The starting design is an 83-residue helical minibinder modelled against the PH domain of human Rho GTPase-activating protein 24. The structures and binding outcomes here are all predictions, with no experimental measurements behind them.

Target sequence: NAIKCGWLRKQGGFVKTWHTRWFVLKGDQLYYFKDEDETKPLGTIFLPGNKVSEHPCNEENPGKFLFEVVPGGDRDRMTANHESYLLMASTQNDMEDWVKSIRRVIW

Starting design: SEEERREEERWYLRRLARELERQDRADGLLQTEAQARAFEEQMKNASRSELEIVEKYLTKKERNPMAATLLRKARERLRELAQ

Predicted complex (target, then binder):
């Protein structure tokens, strides 16, 4: 069963435009889909070995509730995930809930 | 070590190539002028190795006029970086 699911915007991998994706946190993985009804994910983020960082809503990012899943600081724990994922929630509370949920999985 | 750095780079570049294809399939990358401009903006920040990946991608799309234009620019940039 999913720990948390919902809509987030995700920055594209090469062209850094923003795209709405359905995210599902299940087990130690974060899946994202083009639509809520899709059964095949567009991608999967393996969370162990990564860190999640939130950005406060402030002068630098007004009205943007950003958080990022980044490779961990331990180079000897080389993860399968060699890239950062920049995500945007609709509200501050939603962003905080996602970060909290993901941290519990990584912990 | 230098061997670890080289392996990390190879892994990254393979991932980049896959992400290009994934993004193209999911959303399209060169269907509008706005998309082409965004693509070009990302090319400006690309390393030589990244541009080689991009050049291969654009070559597959060269029948698209916007892709053809970007391909010429990528090749020009690669020549400049080779010096």
């Amino acid at each position: 069963n999913a720990i948390k699911c919902g809509w987030l915007r995700k920055q594209g991998g090469f062209v850094k435009t923003w795209h709405t994706r359905w995210f599902v946190l299940k087990g130690d993985q974060l899946y994202y889909f083009k639509d809520e009804d899709e059964t095949k994910p567009l991608g999967t983020i393996f969370l162990p070995g990564n860190k999640v960082s939130e950005h406060p809503c402030n002068e630098e990012n007004p009205g943007k509730f950003l958080f990022e899943v980044v490779p961990g600081g331990d180079r000897d724990r080389m993860t399968a995930n060699h890239e950062s994922y920049l995500l945007m929630a609709s509200t501050q509370n939603d962003m905080e809930d996602w970060v909290k949920s993901i941290r519990r999985v990584i912990w | 070590s230098e061997e670890e750095r080289r392996e990390e780079e190879r892994w990254y570049l393979r991932r980049l190539a896959r992400e290009l294809e994934r993004q193209d399939r999911a959303d399209g990358l060169l269907q509008t002028e706005a998309q082409a401009r965004a693509f070009e903006e990302q090319m400006k920040n690309a390393s030589r190795s990244e541009l080689e990946i991009v050049e291969k991608y654009l070559t597959k799309k060269e029948r698209n006029p916007m892709a053809a234009t970007l391909l010429r620019k990528a090749r020009e940039r690669l020549r400049e970086l080779a010096q």

Helix 1 of the binder makes most of the interface. Its E8 and W11 rest on target M78 and H82, and R15 forms a salt bridge with target E83, which also lies near the binder's like-charged E19. Further along, Q23 hydrogen-bonds to the backbone of target loop residues F14 and V15, and D27 engages target H19 and R21. Binder residues L16, L20, F39, Q42 and V54, drawn from three helices, gather around target F14.

Below, target residues are labelled as such, and all others belong to the binder. Each mutant is made from and compared with the working design, the best sequence up to that point.

## Mutant A26K

As far as binding the target goes, A26K is predicted to be severely detrimental. In helix 1, A26 lies against target L42 and hydrogen-bonds through its backbone to target K34. With lysine here, the binder has no reliable placement. A positive side chain may be unwelcome near the target's own lysines and arginine, and the starting design stays in place.

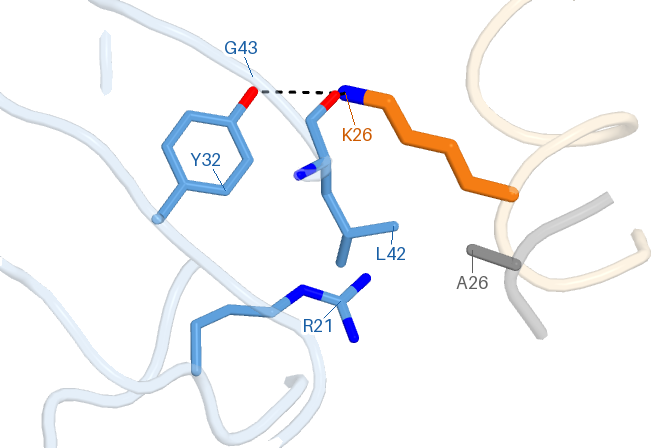
A26K beside target R21, Y32 and L42, with the old side chain gray, the new one orange and target residues blue. In every panel, a dashed line is a polar contact in that particular model; a bond that most other predictions lack is treated as absent in the text.

## Mutant L16I, Q23D, A26E

As for L16I, Q23D and A26E together, the binder ends up with better predicted binding. I16 keeps leucine's contact with target F14. D23 retains the hydrogen bonds to the backbone of target F14 and V15 and adds target G13, as suits a carboxylate facing backbone NH groups. E26 exchanges alanine's contacts for a salt bridge with target K10 and a hydrogen bond to target Y32.

The binder also shifts. R22 now touches target E83 and hydrogen-bonds to target Y85, though it approaches the like-charged target K10. E19 no longer crowds target E83, R15 loses its salt bridge, and D27 loses its hydrogen bond to target H19. No single substitution can take the credit, and all three enter the working design.

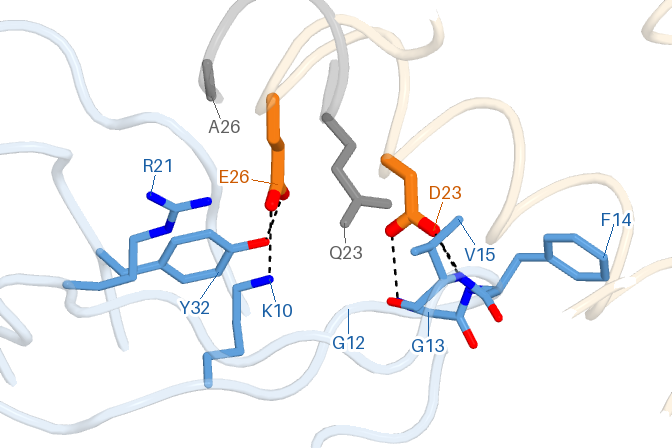
Q23D and A26E with target K10, Y32 and the G12 to V15 loop.

## Mutant E7K, D23K, D27Q

Built from the working design, the E7K, D23K, D27Q mutant is predicted to be much the weaker binder. No dependable complex emerges. E7 has no stable partner to lose, but D23 holds the target's loop backbone and D27 pairs with target R21. Lysine cannot accept hydrogen bonds as aspartate does, which makes D23K a plausible cause, though it is not tested alone.

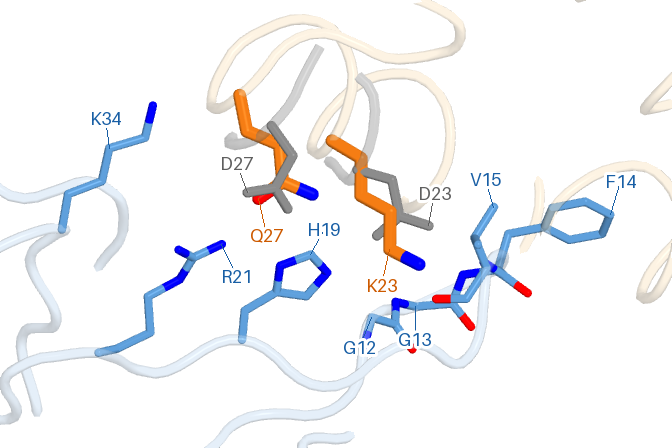
D23K and D27Q, overlaid on the earlier pose, near target G12 to V15, H19 and R21.

## Mutant E7Q

Introducing E7Q is expected to leave binding about where it was. Neither glutamate nor glutamine makes a lasting target contact from this early part of helix 1, so the charge seems to matter little. Elsewhere, W11 picks up target M78 and L29 picks up target V15, without clear benefit. The working design keeps E7.

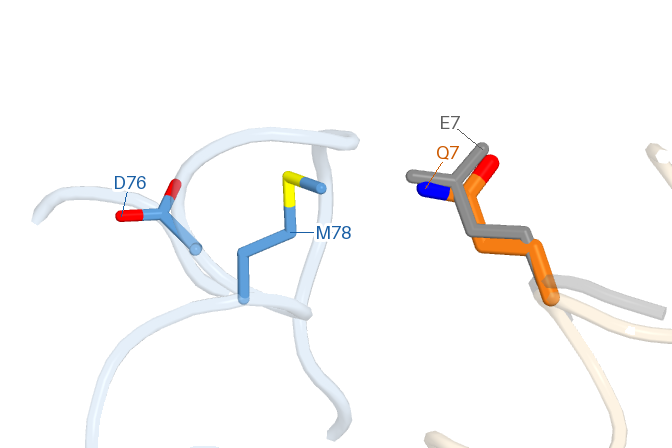
E7Q with target D76 and M78.

## Mutant D23K, E26L, A38G

The computed affinity conferred by D23K, E26L and A38G trails that of the working design by a wide margin. The binder's position becomes uncertain. The substitutions remove the carboxylates that engage the target's loop backbone and target K10 and Y32, which probably explains much of the loss. A38 only grazes target V15 and T17, although glycine could also loosen helix 2.

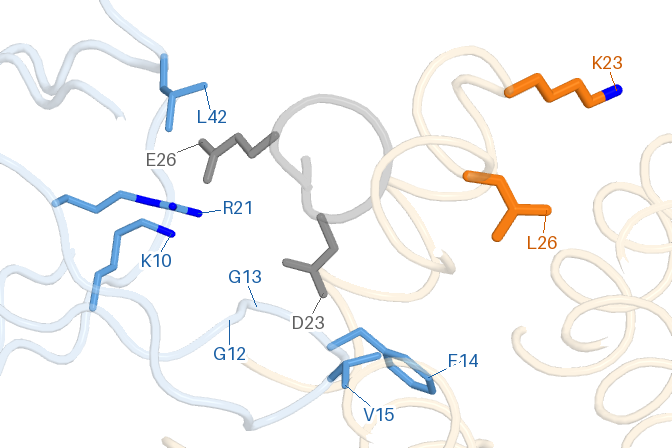
D23K and E26L, overlaid on the earlier pose, near target K10, G12 to V15 and L42.

## Mutant E19P

With E19P applied, predicted binding is sharply reduced. E19 sits against target G13, whereas the proline mutant finds no convincing fit. Proline lacks the backbone NH needed within a helix, so it likely distorts helix 1 just one turn from D23. The substitution is dropped.

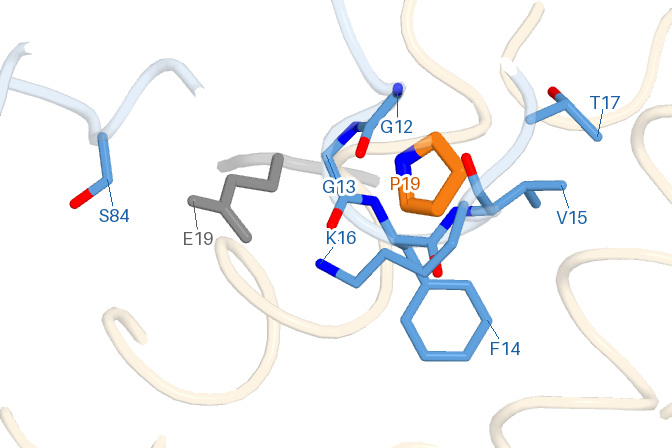
E19P, overlaid on the earlier pose, beside target G12 to T17 and S84.

## Mutant D27Q

For binding to the target, D27Q is predicted to be beneficial. Aspartate lies against target H19 and forms a salt bridge with target R21. Glutamine keeps the packing and hydrogen-bonds to both, suggesting that a longer, neutral amide fits here better than a short acid. W11 and L29 also gain contacts with target M78 and V15, respectively, though these appear with E7Q too and bring no clear gain there. D27Q joins the working design, and it now looks an unlikely cause of the loss seen alongside E7K and D23K.

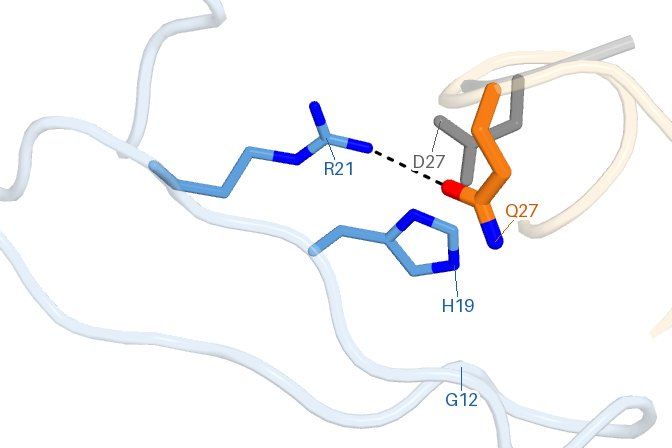
D27Q with target G12, H19 and R21.

## Mutant D23E

As for D23E, the binder ends up binding worse in the prediction. Glutamate hydrogen-bonds to the same backbone at target G13, F14 and V15, and even adds packing against target F14. The contacts alone do not explain the loss, but the extra methylene may be awkward to fit where aspartate already reaches. D23 stays.

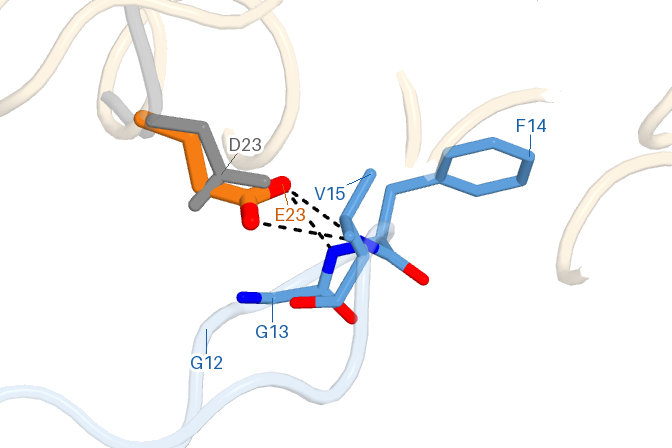
D23E against target G12, G13, F14 and V15.

## Mutant Q42M

The Q42M mutant, made from the working design, is modelled as the weaker binder. Q42 in helix 2 touches target F14, and methionine keeps that contact while also reaching target K16. Nothing in these contacts accounts for the decline, though a polar side chain may better suit this edge of the interface. Q42 is retained.

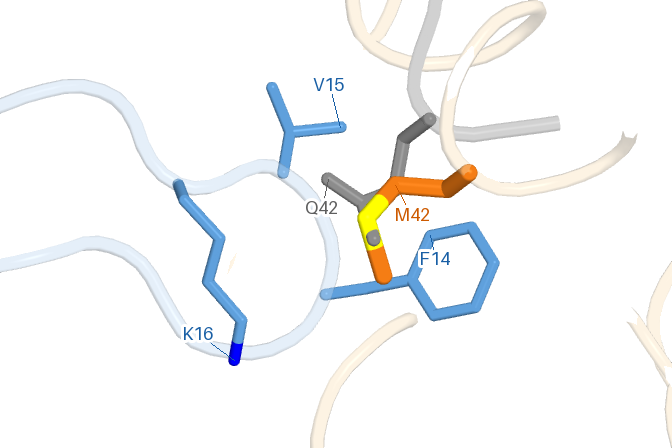
Q42M with target F14, V15 and K16.

## Mutant R14D, E26K, F39Y

Introducing R14D, E26K and F39Y is predicted to lower binding greatly. The binder sits differently, with K26 merely brushing target D35 in place of glutamate's bonds to target K10 and Y32. D14 loses arginine's faint contact with target M78, while Y39 meets target F14 and V15 as phenylalanine does. Charge reversal at position 26 is the likeliest cause, in line with A26K, but the effects are not separated.

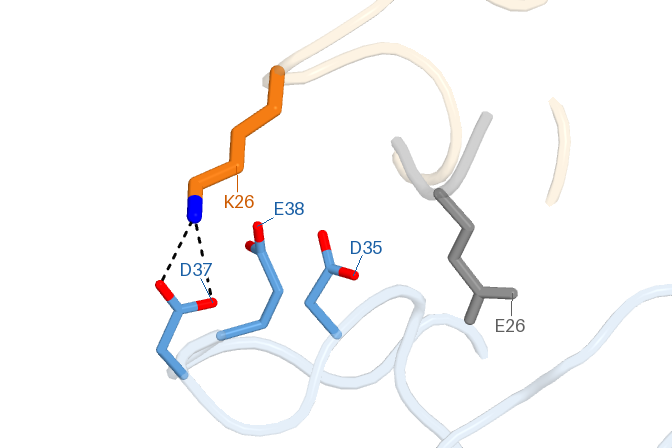
E26K, with the old binder overlaid on the new pose, near target D35, D37 and E38.

## Mutant Q27K

The predicted affinity with Q27K falls far below that of the working design. Lysine still contacts target H19 and adds hydrogen bonds to target T17 and the backbone of target V15, but it gives up the bond to target R21. A positive charge near that arginine plausibly costs more than the new bonds return.

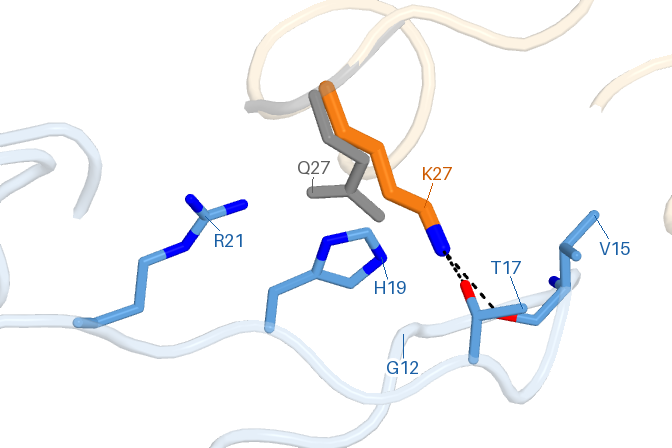
Q27K among target V15, T17, H19 and R21.

## Mutant D23V

With D23V applied, binding is expected to be greatly reduced. The mutant cannot be placed on the target with confidence. Valine's side chain has no way to replace aspartate's hydrogen bonds to target G13, F14 and V15, and its branched shape is also poorly suited to a helix. Either could contribute.

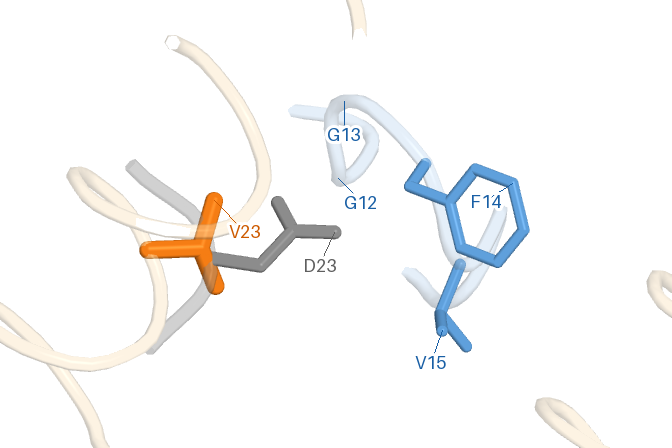
D23V, overlaid on the earlier pose, against target G12 to V15.

## Mutant E19Y

As far as predicted binding goes, E19Y is beneficial. In the working design, E19 touches target G13 and F14. Tyrosine keeps both contacts, extends to target E83 and hydrogen-bonds to the backbone of target S84. Its ring seems to span the two target loops while removing a negative charge near an acidic residue. Toward the start of helix 1, E8 gains a salt bridge with target R77, and W11 moves from target H82 to target A80. E19Y is carried forward.

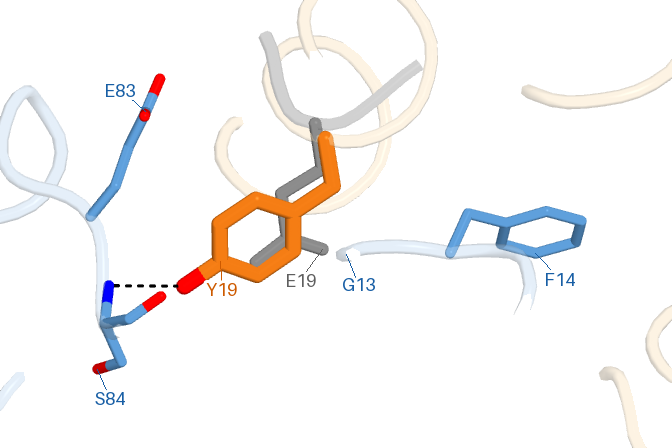
E19Y with target G13, F14, E83 and S84.

## Mutant D23I

As for D23I, the binder ends up with far worse computed binding. As with valine, no trustworthy arrangement is found. Isoleucine brings only hydrocarbon to the backbone of target G13 to V15, presumably leaving its polar groups without the partner that aspartate supplies.

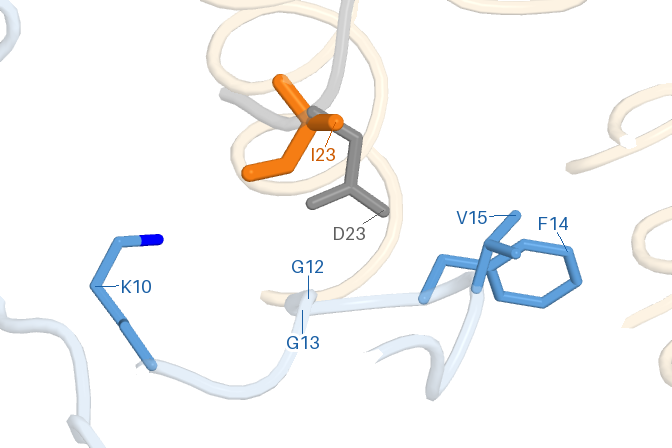
D23I, overlaid on the earlier pose, near target K10 and G12 to V15.

## Mutant E26W

Derived from the working design, the E26W mutant is predicted to be by far the weaker binder. Its placement is unresolved. Tryptophan cannot reproduce glutamate's salt bridge with target K10, and its large ring may not fit beside target Y32. This single substitution supports a real role for the acid at position 26.

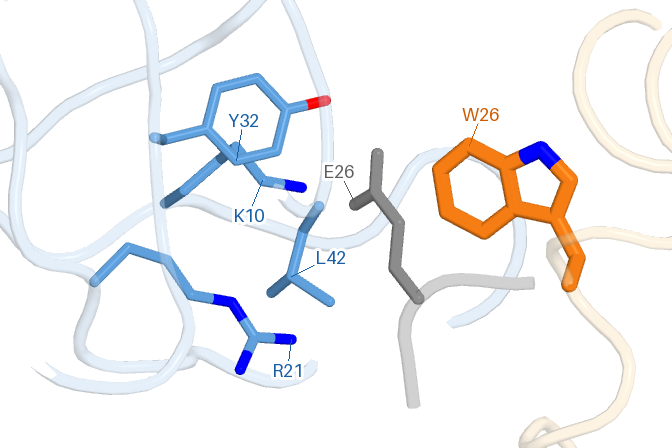
E26W, overlaid on the earlier pose, among target K10, R21, Y32 and L42.

## Mutant W11R, Y19T, Q27G

Introducing W11R, Y19T and Q27G lowers modelled binding steeply. W11 lies against target R77 and A80, whereas arginine only skims target T79. T19 keeps just target G13 of tyrosine's partners, and G27 loses the hold on target H19. The salt bridge from E8 to target R77 and the hydrogen bond from R18 to target N81 also disappear. Contacts thin along the whole helix, so the cost cannot be assigned to one position.

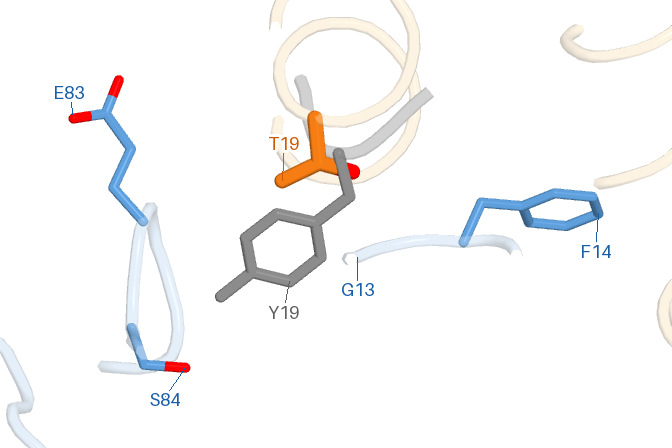
Y19T with target G13, F14, E83 and S84.

## Mutant E7M, L20Y, Q27K

The affinity expected from E7M, L20Y and Q27K lags far behind that of the working design. By now E7 rests on target R77, while L20 touches target F14 and Q27 hydrogen-bonds to target H19. The mutant yields no credible complex for comparison. Q27K is very costly alone and could be sufficient, which leaves the effects of the other two unknown.

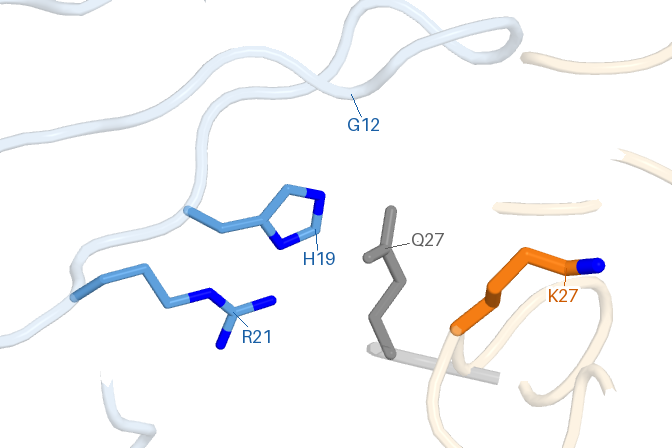
Q27K, overlaid on the earlier pose, near target G12, H19 and R21.

## Mutant R15V, D23E, E26A

With R15V, D23E and E26A applied, predicted binding is much reduced. The binder settles into no clear position. Valine cannot keep R15's salt bridge, now with target D76, and alanine cannot keep E26's with target K10. These losses probably add to the smaller penalty that D23E carries alone.

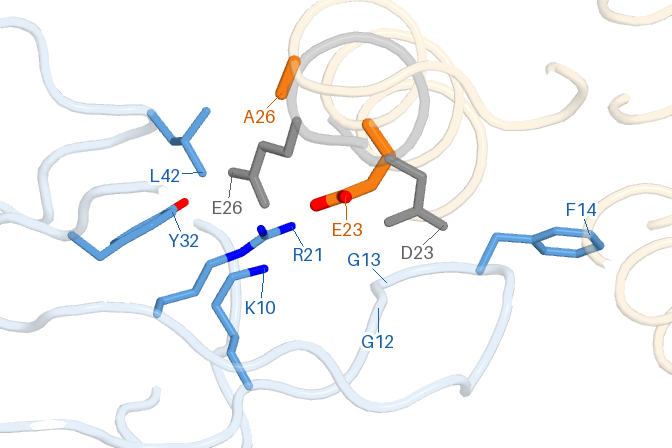
D23E and E26A, overlaid on the earlier pose, near target K10, G12 to F14 and Y32.

## Mutant E7L, R18M, R25M

Where binding is concerned, the combination of E7L, R18M and R25M is predicted to be highly detrimental. No well-defined complex results. R18 seems to have the most to lose, with a salt bridge to target E83 and a hydrogen bond to the backbone of target N81. E7 leans on target R77, and R25 hardly reaches target L42. R18M is therefore the main suspect, though no mutant isolates it.

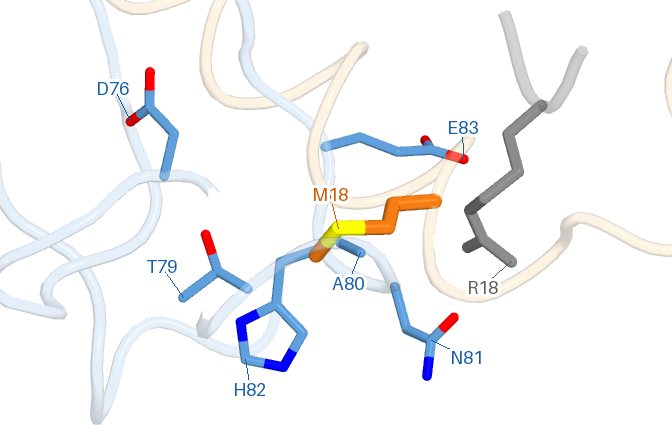
R18M, overlaid on the earlier pose, beside target D76 and T79 to E83.

## The final design

The best design overall carries L16I, E19Y, Q23D, A26E and D27Q. It is predicted to bind far better than the starting design, and its interface is modelled with confidence.

Final design: SEEERREEERWYLRRIARYLERDDREQGLLQTEAQARAFEEQMKNASRSELEIVEKYLTKKERNPMAATLLRKARERLRELAQ

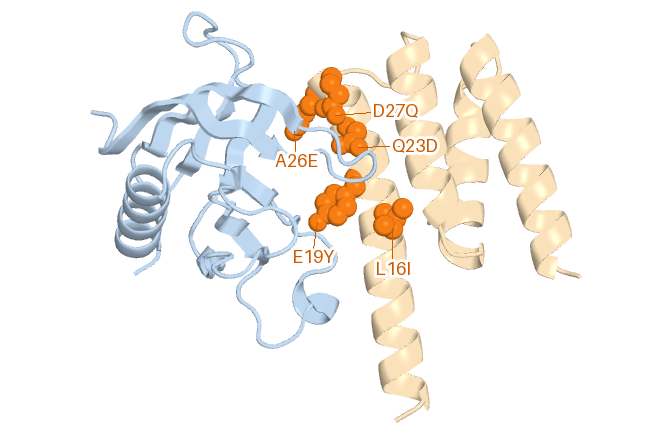
The whole final complex, with the target pale blue, the binder pale orange and side chains that differ from the start as orange spheres.

## What this target wants

The predictions favor a helix that presents aspartate at position 23 to the backbone of target G13 to V15, and glutamate at 26 to target K10 and Y32. They prefer neutral glutamine at 27, beside target H19, and tyrosine at 19, reaching from target F14 to target E83 and S84.

Around target F14, the favored design places I16, L20, F39 and V54, with glutamine preferred over methionine at 42. E8 and W11 meet target R77, while R15, R18 and R22 pair with the acidic target D76 and E83. Apart from Q42, these residues are not tested singly, so their roles rest mainly on modelled contacts.

The predictions disfavor hydrophobic residues or even a longer acid at 23, lysine or tryptophan at 26, lysine at 27, and proline at 19. Extra contacts alone are a poor guide, since D23E, Q42M and Q27K each add some and still lower predicted binding.